# Reshaping a minibinder for a KaiB family protein

The starting design was a helical minibinder of 90 residues, set against a circadian clock KaiB family protein from Nocardioides sp.

Target sequence: MNHDCAIEPGDQAEVSHQFRLFIAGASPRSARARNNLVRVCDDTVPGDYAIEVVDVLDQPDLAEDFSVLATPLVVRVTPLPPRRAVGDFTDLQRLAAAMDLYRLPQEESTT

Starting design: NDPFDLKELAEKYAPELKAIVKEAWEELYKKTKSKTVKRLLKIPLADAEQAEPEEMYNQFRGLGKYDPLAKEAFEKVREKFRKMYEEMKQ

The predicted pose of the binder on its target:
């Protein structure tokens, strides 16, 4: 419901979890990867994430900066340290583990 | 737009379409002087076994803006697909 975990004011996202999804053109596989990432984020950090889709065919220099050697590739840019995973993410539990995301148990009871 | 239905063509000829694109990519990789195209080709070449023909075709189209050789290579593949489609639809 609420996105209370803002990092900085301005044109930055107000969320704690920022992801970049690198794709090589639109395809059913890149769409699956995006949908699966959204699904995991909705299950684990609802309302506290943003996903930027980067097509390496349009931004080859950014792909080089991130050492993109395969697509789809997701990078959790924040929180640090970064996490990376390659594939279309059909195994949602594996994706969540790779991104250091855990299924939300029920509430944020621990501090 | 393409002069063929790529989804329909791929349903019947996926392995052949992938082979045509992969061969064209390998030739382009050897000939191109564009560092951008060489870097970008490494991604789809590594993924070719897993990729679908539609994905490979669209990736090829996306390389054309970086190198006239890439655009020319893509148009040759597009023409081969068009001919295959005409034969399929006769």
């Amino acid at each position: 419901m609420n996105h209370d975990c803002a990092i900085e004011p301005g044109d930055q996202a107000e969320v704690s979890h920022q992801f970049r999804l690198f794709i090589a053109g639109a395809s059913p596989r890149s769409a699956r990867a995006r949908n699966n990432l959204v699904r995991v984020c909705d299950d684990t950090v609802p309302g506290d994430y943003a996903i930027e889709v980067v097509d390496v065919l349009d931004q080859p220099d950014l792909a080089e900066d991130f050492s993109v050697l395969a697509t789809p590739l997701v990078v959790r840019v924040t929180p640090l340290p970064p996490r990376r995973a390659v594939g279309d993410f059909t195994d949602l539990q594996r994706l969540a583990a790779a991104m250091d995301l855990y299924r939300l148990p029920q509430e944020e009871s621990t501090t | 737009n393409d002069p063929f239905d790529l989804k329909e063509l791929a349903e019947k000829y996926a392995p052949e379409l992938k082979a045509i694109v992969k061969e064209a990519w390998e030739e382009l990789y050897k000939k191109t002087k564009s560092k951008t195209v060489k870097r970008l080709l490494k991604i789809p070449l590594a993924d070719a076994e897993q990729a679908e023909p539609e994905e490979m075709y669209n990736q090829f189209r996306g390389l054309g803006k970086y190198d006239p050789l890439a655009k020319e290579a893509f148009e040759k593949v597009r023409e081969k697909f068009r001919k295959m489609y005409e034969e399929m639809k006769q």

The binder met the target with its second and third helices. On helix 2, T36, L40 and I43 covered a mostly nonpolar surface made of target V56, L57, P60 and the loop from V68 to T71. Binder R39 formed salt bridges with target D61 and E64, and binder D47 with target R29.

On helix 3, E55 also paired with target R29, and K65 with target D58. Binder Q59 and Y66 made hydrogen bonds to the target backbone at A24 and L57, respectively.

Every structure and every shift in binding described here was computed, not measured. Each mutant was made from the best design so far and compared with it.

## F60L

Predicted binding was much weaker with F60L. Binder F60, on helix 3, had no persistent contact with the target, yet the leucine mutant could not be placed reliably. The contacts do not explain this, though the ring may have supported the binder's own fold.

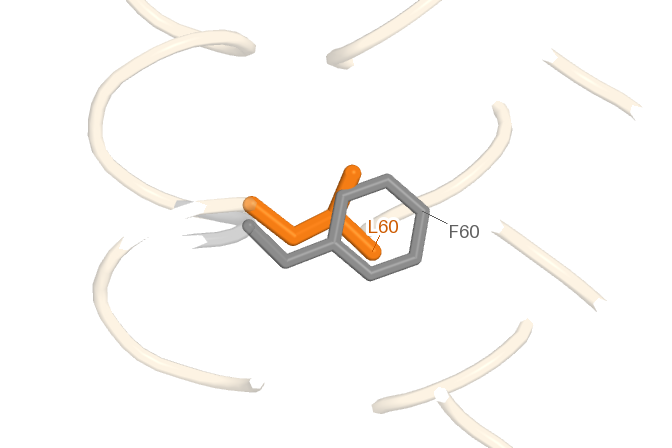
F60L overlaid on the earlier pose, with no target residue near enough to draw; close-ups show the old side chain in gray, the new in orange and target residues in blue. Only one of the repeated predictions is pictured each time, with dashes for its possible hydrogen bonds; a bond that most other predictions lack is treated as absent in the text.

## E55K/Q59L/L63M

The calculation strongly disfavored E55K/Q59L/L63M, on helix 3, and found no dependable binding mode. Binder E55 had rested against target S27 and paired with R29, so lysine put like charges together. Leucine could not repeat the hydrogen bond from Q59 to target A24, while binder L63 had only grazed target L57. The charge reversal is a plausible culprit, but it was not tested alone.

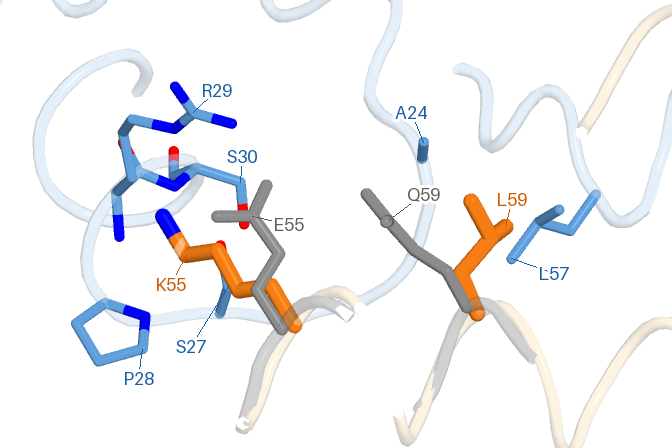
E55K and Q59L overlaid on the earlier pose, near target A24, S27, R29 and L57.

## T36D/Q59W/G62A

T36D/Q59W/G62A ranked far lower, and its position on the target was uncertain. Aspartate brought a charge to where binder T36 had leaned on target P60. Tryptophan replaced the glutamine bonded to target A24 with a bulky ring system, and alanine added a methyl group near target L57. Any of these could have contributed.

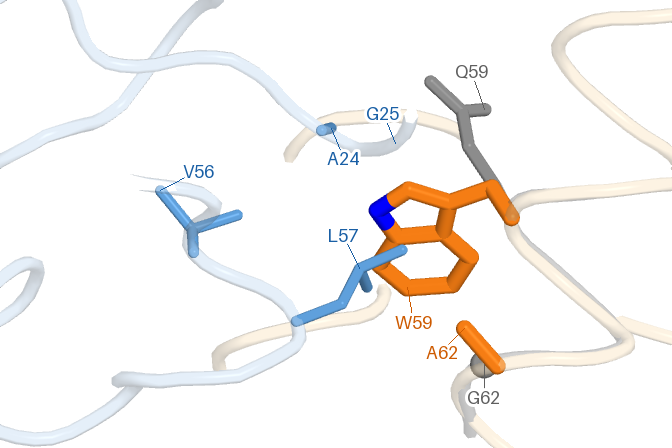
Q59W and G62A overlaid on the earlier pose, beside target A24, G25, V56 and L57.

## E23R/Q59N/F74Y

E23R/Q59N/F74Y was predicted to impair binding severely, and no convincing complex emerged. Binder E23 on helix 1 and F74 on helix 4 had made no lasting contact with the target. Asparagine at 59 kept the amide on a shorter arm, perhaps too short to reach the backbone of target A24, although effects on the fold from the other changes cannot be excluded.

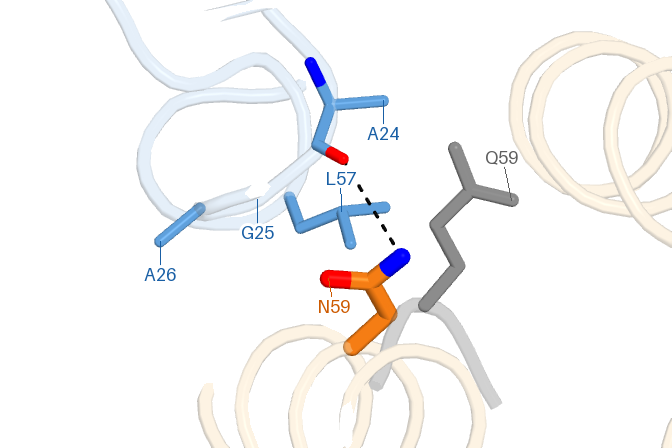
Q59N with target A24, G25, A26 and L57.

## G62Q

G62Q was predicted to be highly deleterious. Binder G62, on helix 3, had just brushed target L57, and with glutamine there the binder had no well-defined placement. The spot lies near the acidic target residues D55 and D58, and a neutral side chain may have added bulk without enough attraction in return.

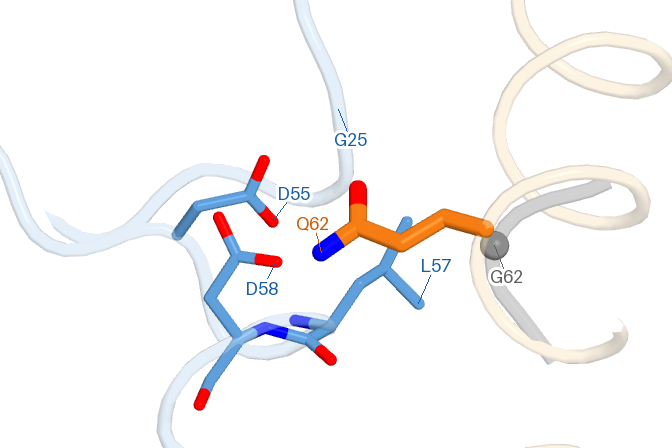
G62Q overlaid on the earlier pose, near target G25, D55, L57 and D58.

## W25F

Predicted binding was stronger with W25F, which became the best design so far. Neither ring at this helix 1 position had sustained contact with the target, and elsewhere binder I43 lost its contact with target A70. The contacts leave the gain unexplained; the smaller ring may have let the binder's helices settle differently.

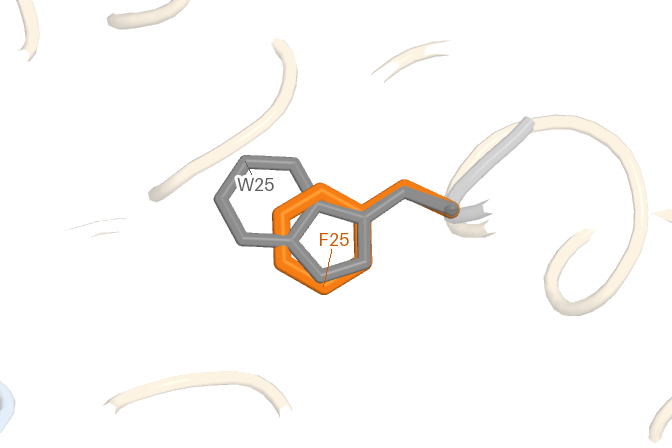
W25F, with no target residue close enough to be drawn.

## R39Y/Q59Y/Y66M

The calculation favored R39Y/Q59Y/Y66M, and all three changes were carried forward. On helix 2, tyrosine at 39 gave up the salt bridges to target D61 and E64. Instead it lay against target A63, E64 and V68 and hydrogen-bonded to their backbone, at the junction of a helix and a loop.

Tyrosine at 59 lost the hydrogen bond to target A24 but spread across A24, V56 and L57, nonpolar residues well suited to a ring. Methionine at 66 only skimmed target L57, where tyrosine had bonded to the backbone and also reached P60. Binder K65 lost its salt bridge to target D58 as well. This mutant alone could not show which change mattered.

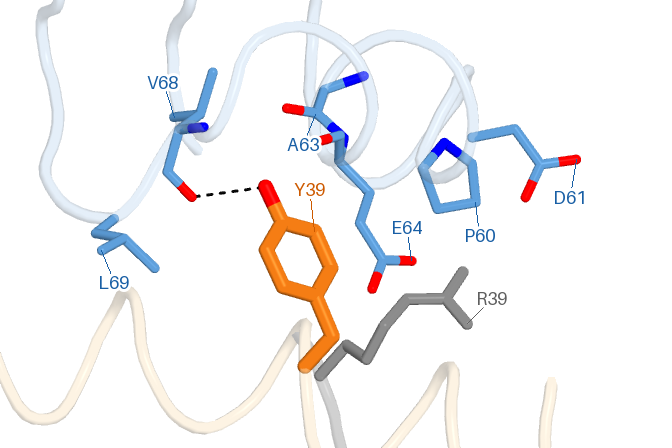
R39Y among target P60, D61, A63, E64, V68 and L69.

## I43V/D47F/Y59H

I43V/D47F/Y59H was heavily disfavored by the calculation, with no trustworthy model of the complex. Valine shortened a side chain that had nestled against target V56 and L69. Phenylalanine removed the carboxylate with which binder D47 paired with target R29 and hydrogen-bonded to the side chain and backbone of T71. Histidine offered a smaller, more polar ring to target A24, V56 and L57. The blame could not be divided among them.

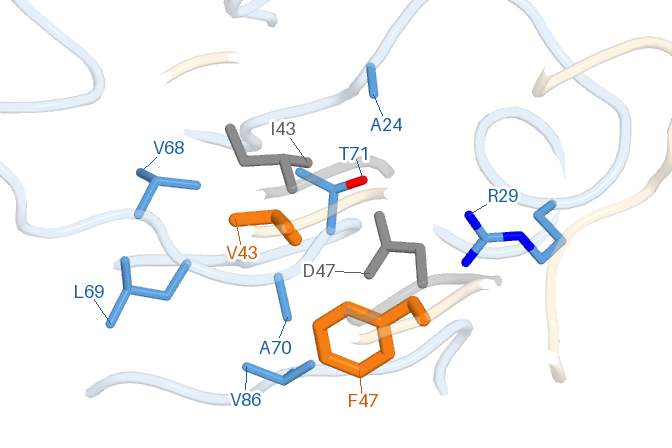
I43V and D47F overlaid on the earlier pose, near target R29, V68, L69, A70 and T71.

## G62R

G62R was predicted to improve binding and became the best design so far. Where glycine had hardly met target L57, arginine lay along it and formed salt bridges with target D55, on a strand, and D58, in a loop. Its long stem suits the leucine and its charged tip suits the aspartates. Charge probably separates it from glutamine, though that was tried in an earlier design.

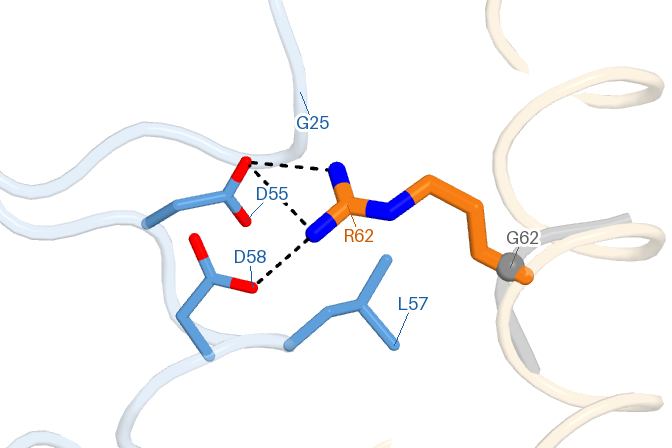
G62R beside target G25, D55, L57 and D58.

## Y39R/Y59Q/M66Y

Restoring three starting residues with Y39R/Y59Q/M66Y made predicted binding weaker, so the mutant was set aside. Binder R39 recovered its salt bridges to target D61 and E64 but lacked tyrosine's hold on A63 and V68. Binder Q59 bonded to target A24 again while losing V56, and Y66 regained the L57 backbone and P60. Even with extra contacts from binder L40 and I43, the original trio did not match its replacements.

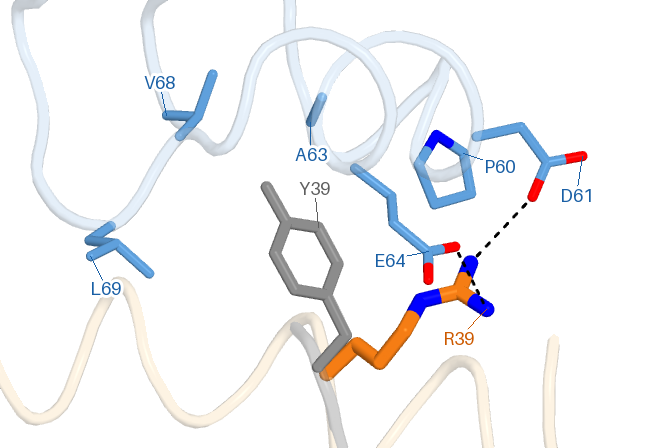
Y39R with target P60, D61, A63, E64, V68 and L69.

## M66Y

On its own, M66Y was predicted to be neutral, and methionine stayed. Tyrosine replaced a glancing contact with a hydrogen bond to the backbone of target L57 and a contact with P60. Binder K65 regained target D58, but binder D47 lost its grip on target A70 and T71. These effects may have cancelled, and they suggest that position 66 contributed little to the gain from R39Y/Q59Y/Y66M.

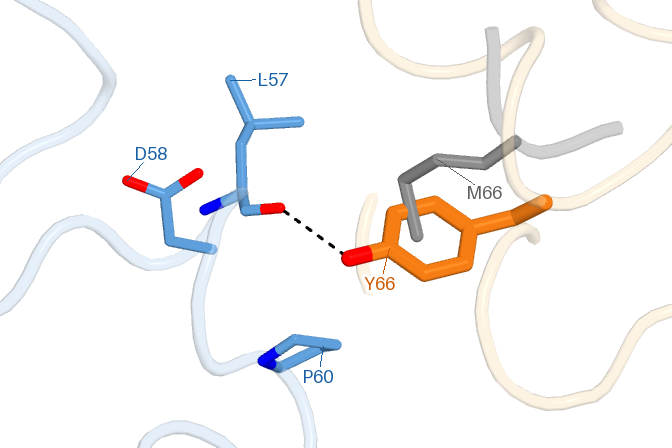
M66Y near target L57, D58 and P60.

## Y59Q

The single change Y59Q ranked lower. Glutamine restored the hydrogen bond to the backbone of target A24 and still touched A24 and L57, but no longer reached V56. Added contacts from binder L40 and I43 did not compensate. Tyrosine's coverage of this nonpolar patch appears to be worth more than the hydrogen bond. Size alone may not suffice, since the mutant containing tryptophan fared badly, albeit with other changes present.

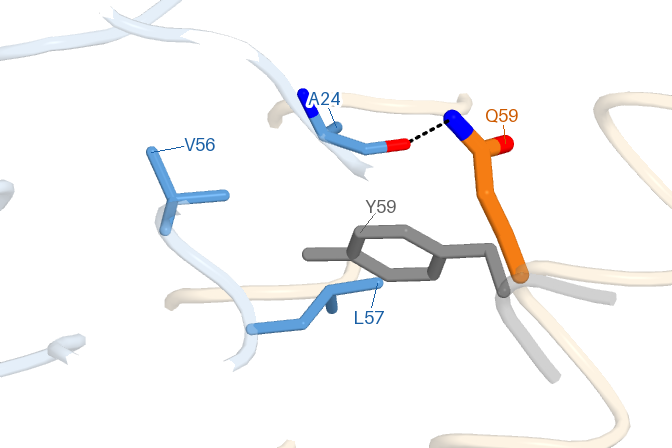
Y59Q against target A24, V56 and L57.

## Y39N

Y39N made predicted binding far weaker. Asparagine scarcely reached target E64, and tyrosine's packing and backbone hydrogen bonds at A63, E64 and V68 were gone. A new salt bridge from binder K35 to target E64 did not rescue the mutant. Asparagine can form hydrogen bonds, but it seems too short to make them here.

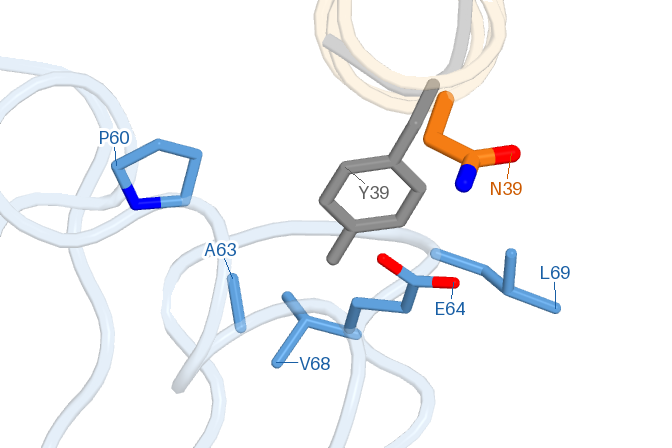
Y39N facing target P60, A63, E64, V68 and L69.

## Y39E

Y39E ranked far below the best design so far, and the binder could not be positioned with any certainty. Glutamate removed the ring that had lain against target A63, E64 and V68. It also introduced a negative charge near target D61 and E64, which probably added repulsion to the lost contacts.

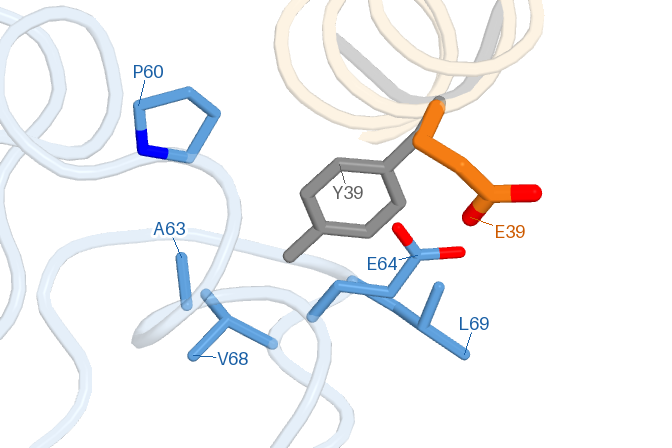
Y39E overlaid on the earlier pose, near target P60, A63, E64, V68 and L69.

## I43V

I43V alone was predicted to impair binding sharply. Isoleucine, on helix 2, had fitted against target V56 and L69. Valine, just one carbon smaller, lost V56 and made only faint contact with L69, A70 and T71, which suggests that the site needs isoleucine's full reach. This change might have been enough to account for the result of I43V/D47F/Y59H, so that mutant says little about its other changes.

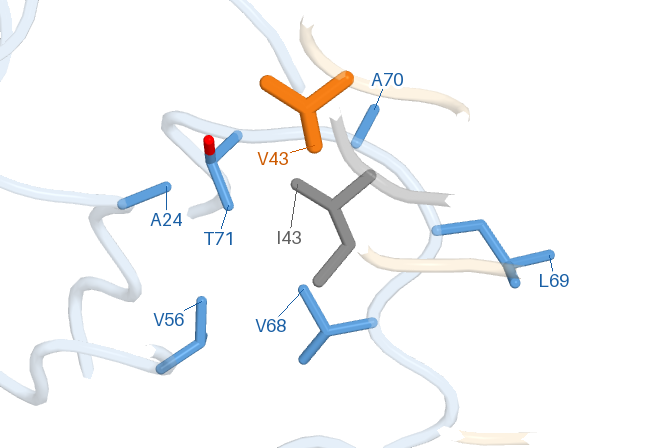
I43V among target A24, V56, V68, L69, A70 and T71.

## R62M

The calculation disfavored R62M by a wide margin. Methionine kept the contact with target L57 but could not form salt bridges to D55 and D58. Binder D47 also let go of target A70 and T71, although that had happened in M66Y at no net cost. The missing positive charge is therefore the likelier cause, in line with the glutamine result.

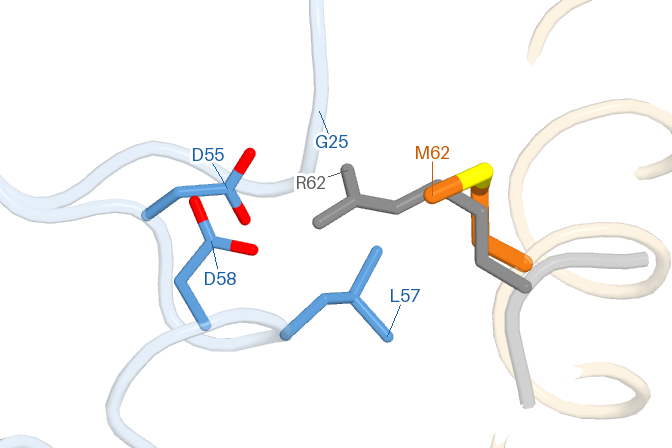
R62M beside target G25, D55, L57 and D58.

## L63Y

L63Y was predicted to be strongly deleterious. Leucine, on helix 3, had made only marginal contact with target L57, whereas tyrosine pressed against it, and binder L40 gained a contact with it too. The added contacts do not account for the loss. One possibility is that the larger ring crowded the binder's own helices.

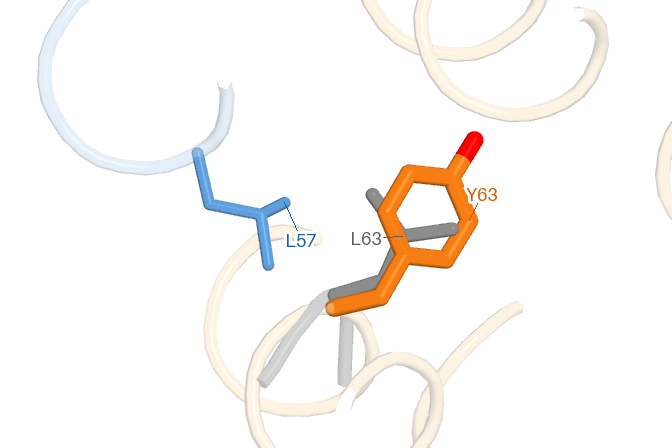
L63Y next to target L57.

## Y39M

With Y39M, predicted binding was much weaker. Methionine rested on target E64 but did not reach A63 or V68, and it had no hydroxyl to offer the backbone. Binder L40 gained target L57, while binder I43 lost target L69 and binder Q50 lost target R29. A flexible nonpolar chain apparently could not stand in for tyrosine's ring and polar tip.

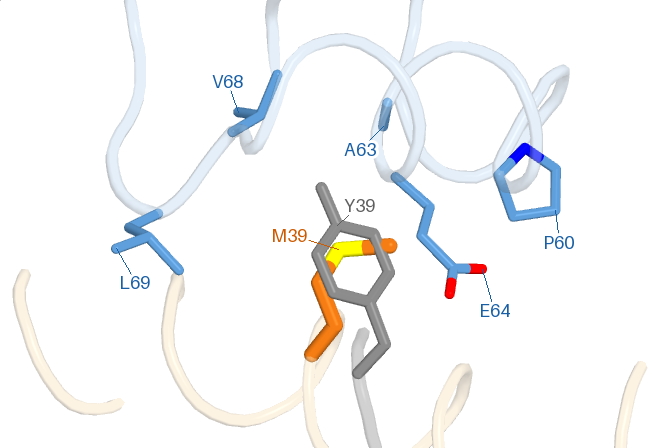
Y39M with target P60, A63, E64, V68 and L69.

## Y39P

Y39P ranked lower and was not kept. Proline made no stable contact with the target, forfeiting tyrosine's interactions with A63, E64 and V68. Binder Q50 lost target R29, while binder L40 gained target L57. Proline also tends to distort helices, yet the drop was smaller than with asparagine, glutamate or methionine, a difference the contacts do not explain.

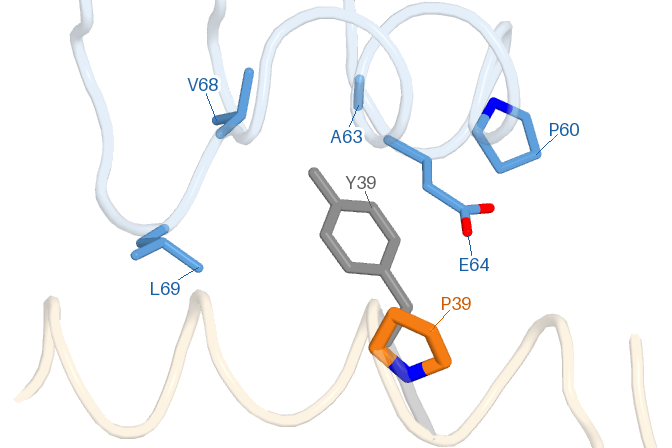
Y39P near target P60, A63, E64, V68 and L69.

## The final design

The best design overall carried W25F/R39Y/Q59Y/G62R/Y66M. It ranked far higher than the starting design, and its interface was modelled with confidence.

Final sequence: NDPFDLKELAEKYAPELKAIVKEAFEELYKKTKSKTVKYLLKIPLADAEQAEPEEMYNYFRRLGKMDPLAKEAFEKVREKFRKMYEEMKQ

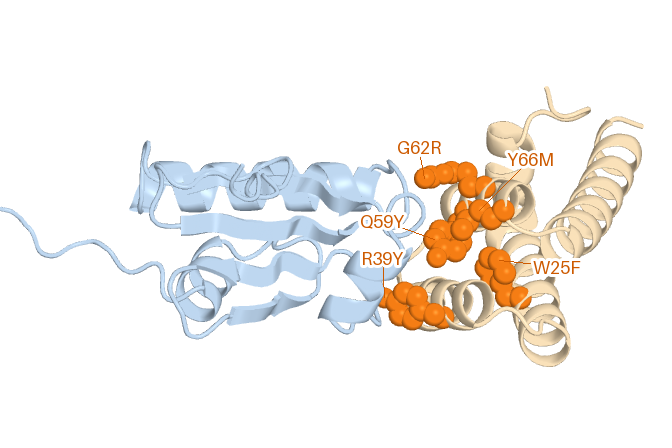
The final complex, with the target in pale blue, the binder in pale orange and the side chains that differ from the start as orange spheres.

## What the predictions favor against this target

The predictions favor a close-fitting nonpolar center, with isoleucine at binder position 43 against target V56 and L69, and tyrosine at 59 across target A24, V56 and L57. At 39 they favor another tyrosine, which can both lie against target A63, E64 and V68 and hydrogen-bond to their backbone. At 62 they favor arginine, whose long, positively charged side chain crosses target L57 to reach D55 and D58.

In the final model, the acidic binder residues D47 and E55 paired with target R29 and hydrogen-bonded to T71 and S27, respectively. Binder T36 and L40 covered target P60, and Q50 rested against target R29. None of these was changed alone, so their individual worth is less certain. Position 66 accepted methionine or tyrosine, and away from the interface the calculation preferred phenylalanine at both 25 and 60.

The predictions argue against shortening the side chain at 43, placing glutamine or methionine at 62, and putting tyrosine at 63. At 39 they disfavor short, acidic or purely nonpolar replacements for tyrosine. Several mutants gained contacts and still ranked lower, so the calculation appears to reward the right shape and charge at these few positions more than added contact elsewhere.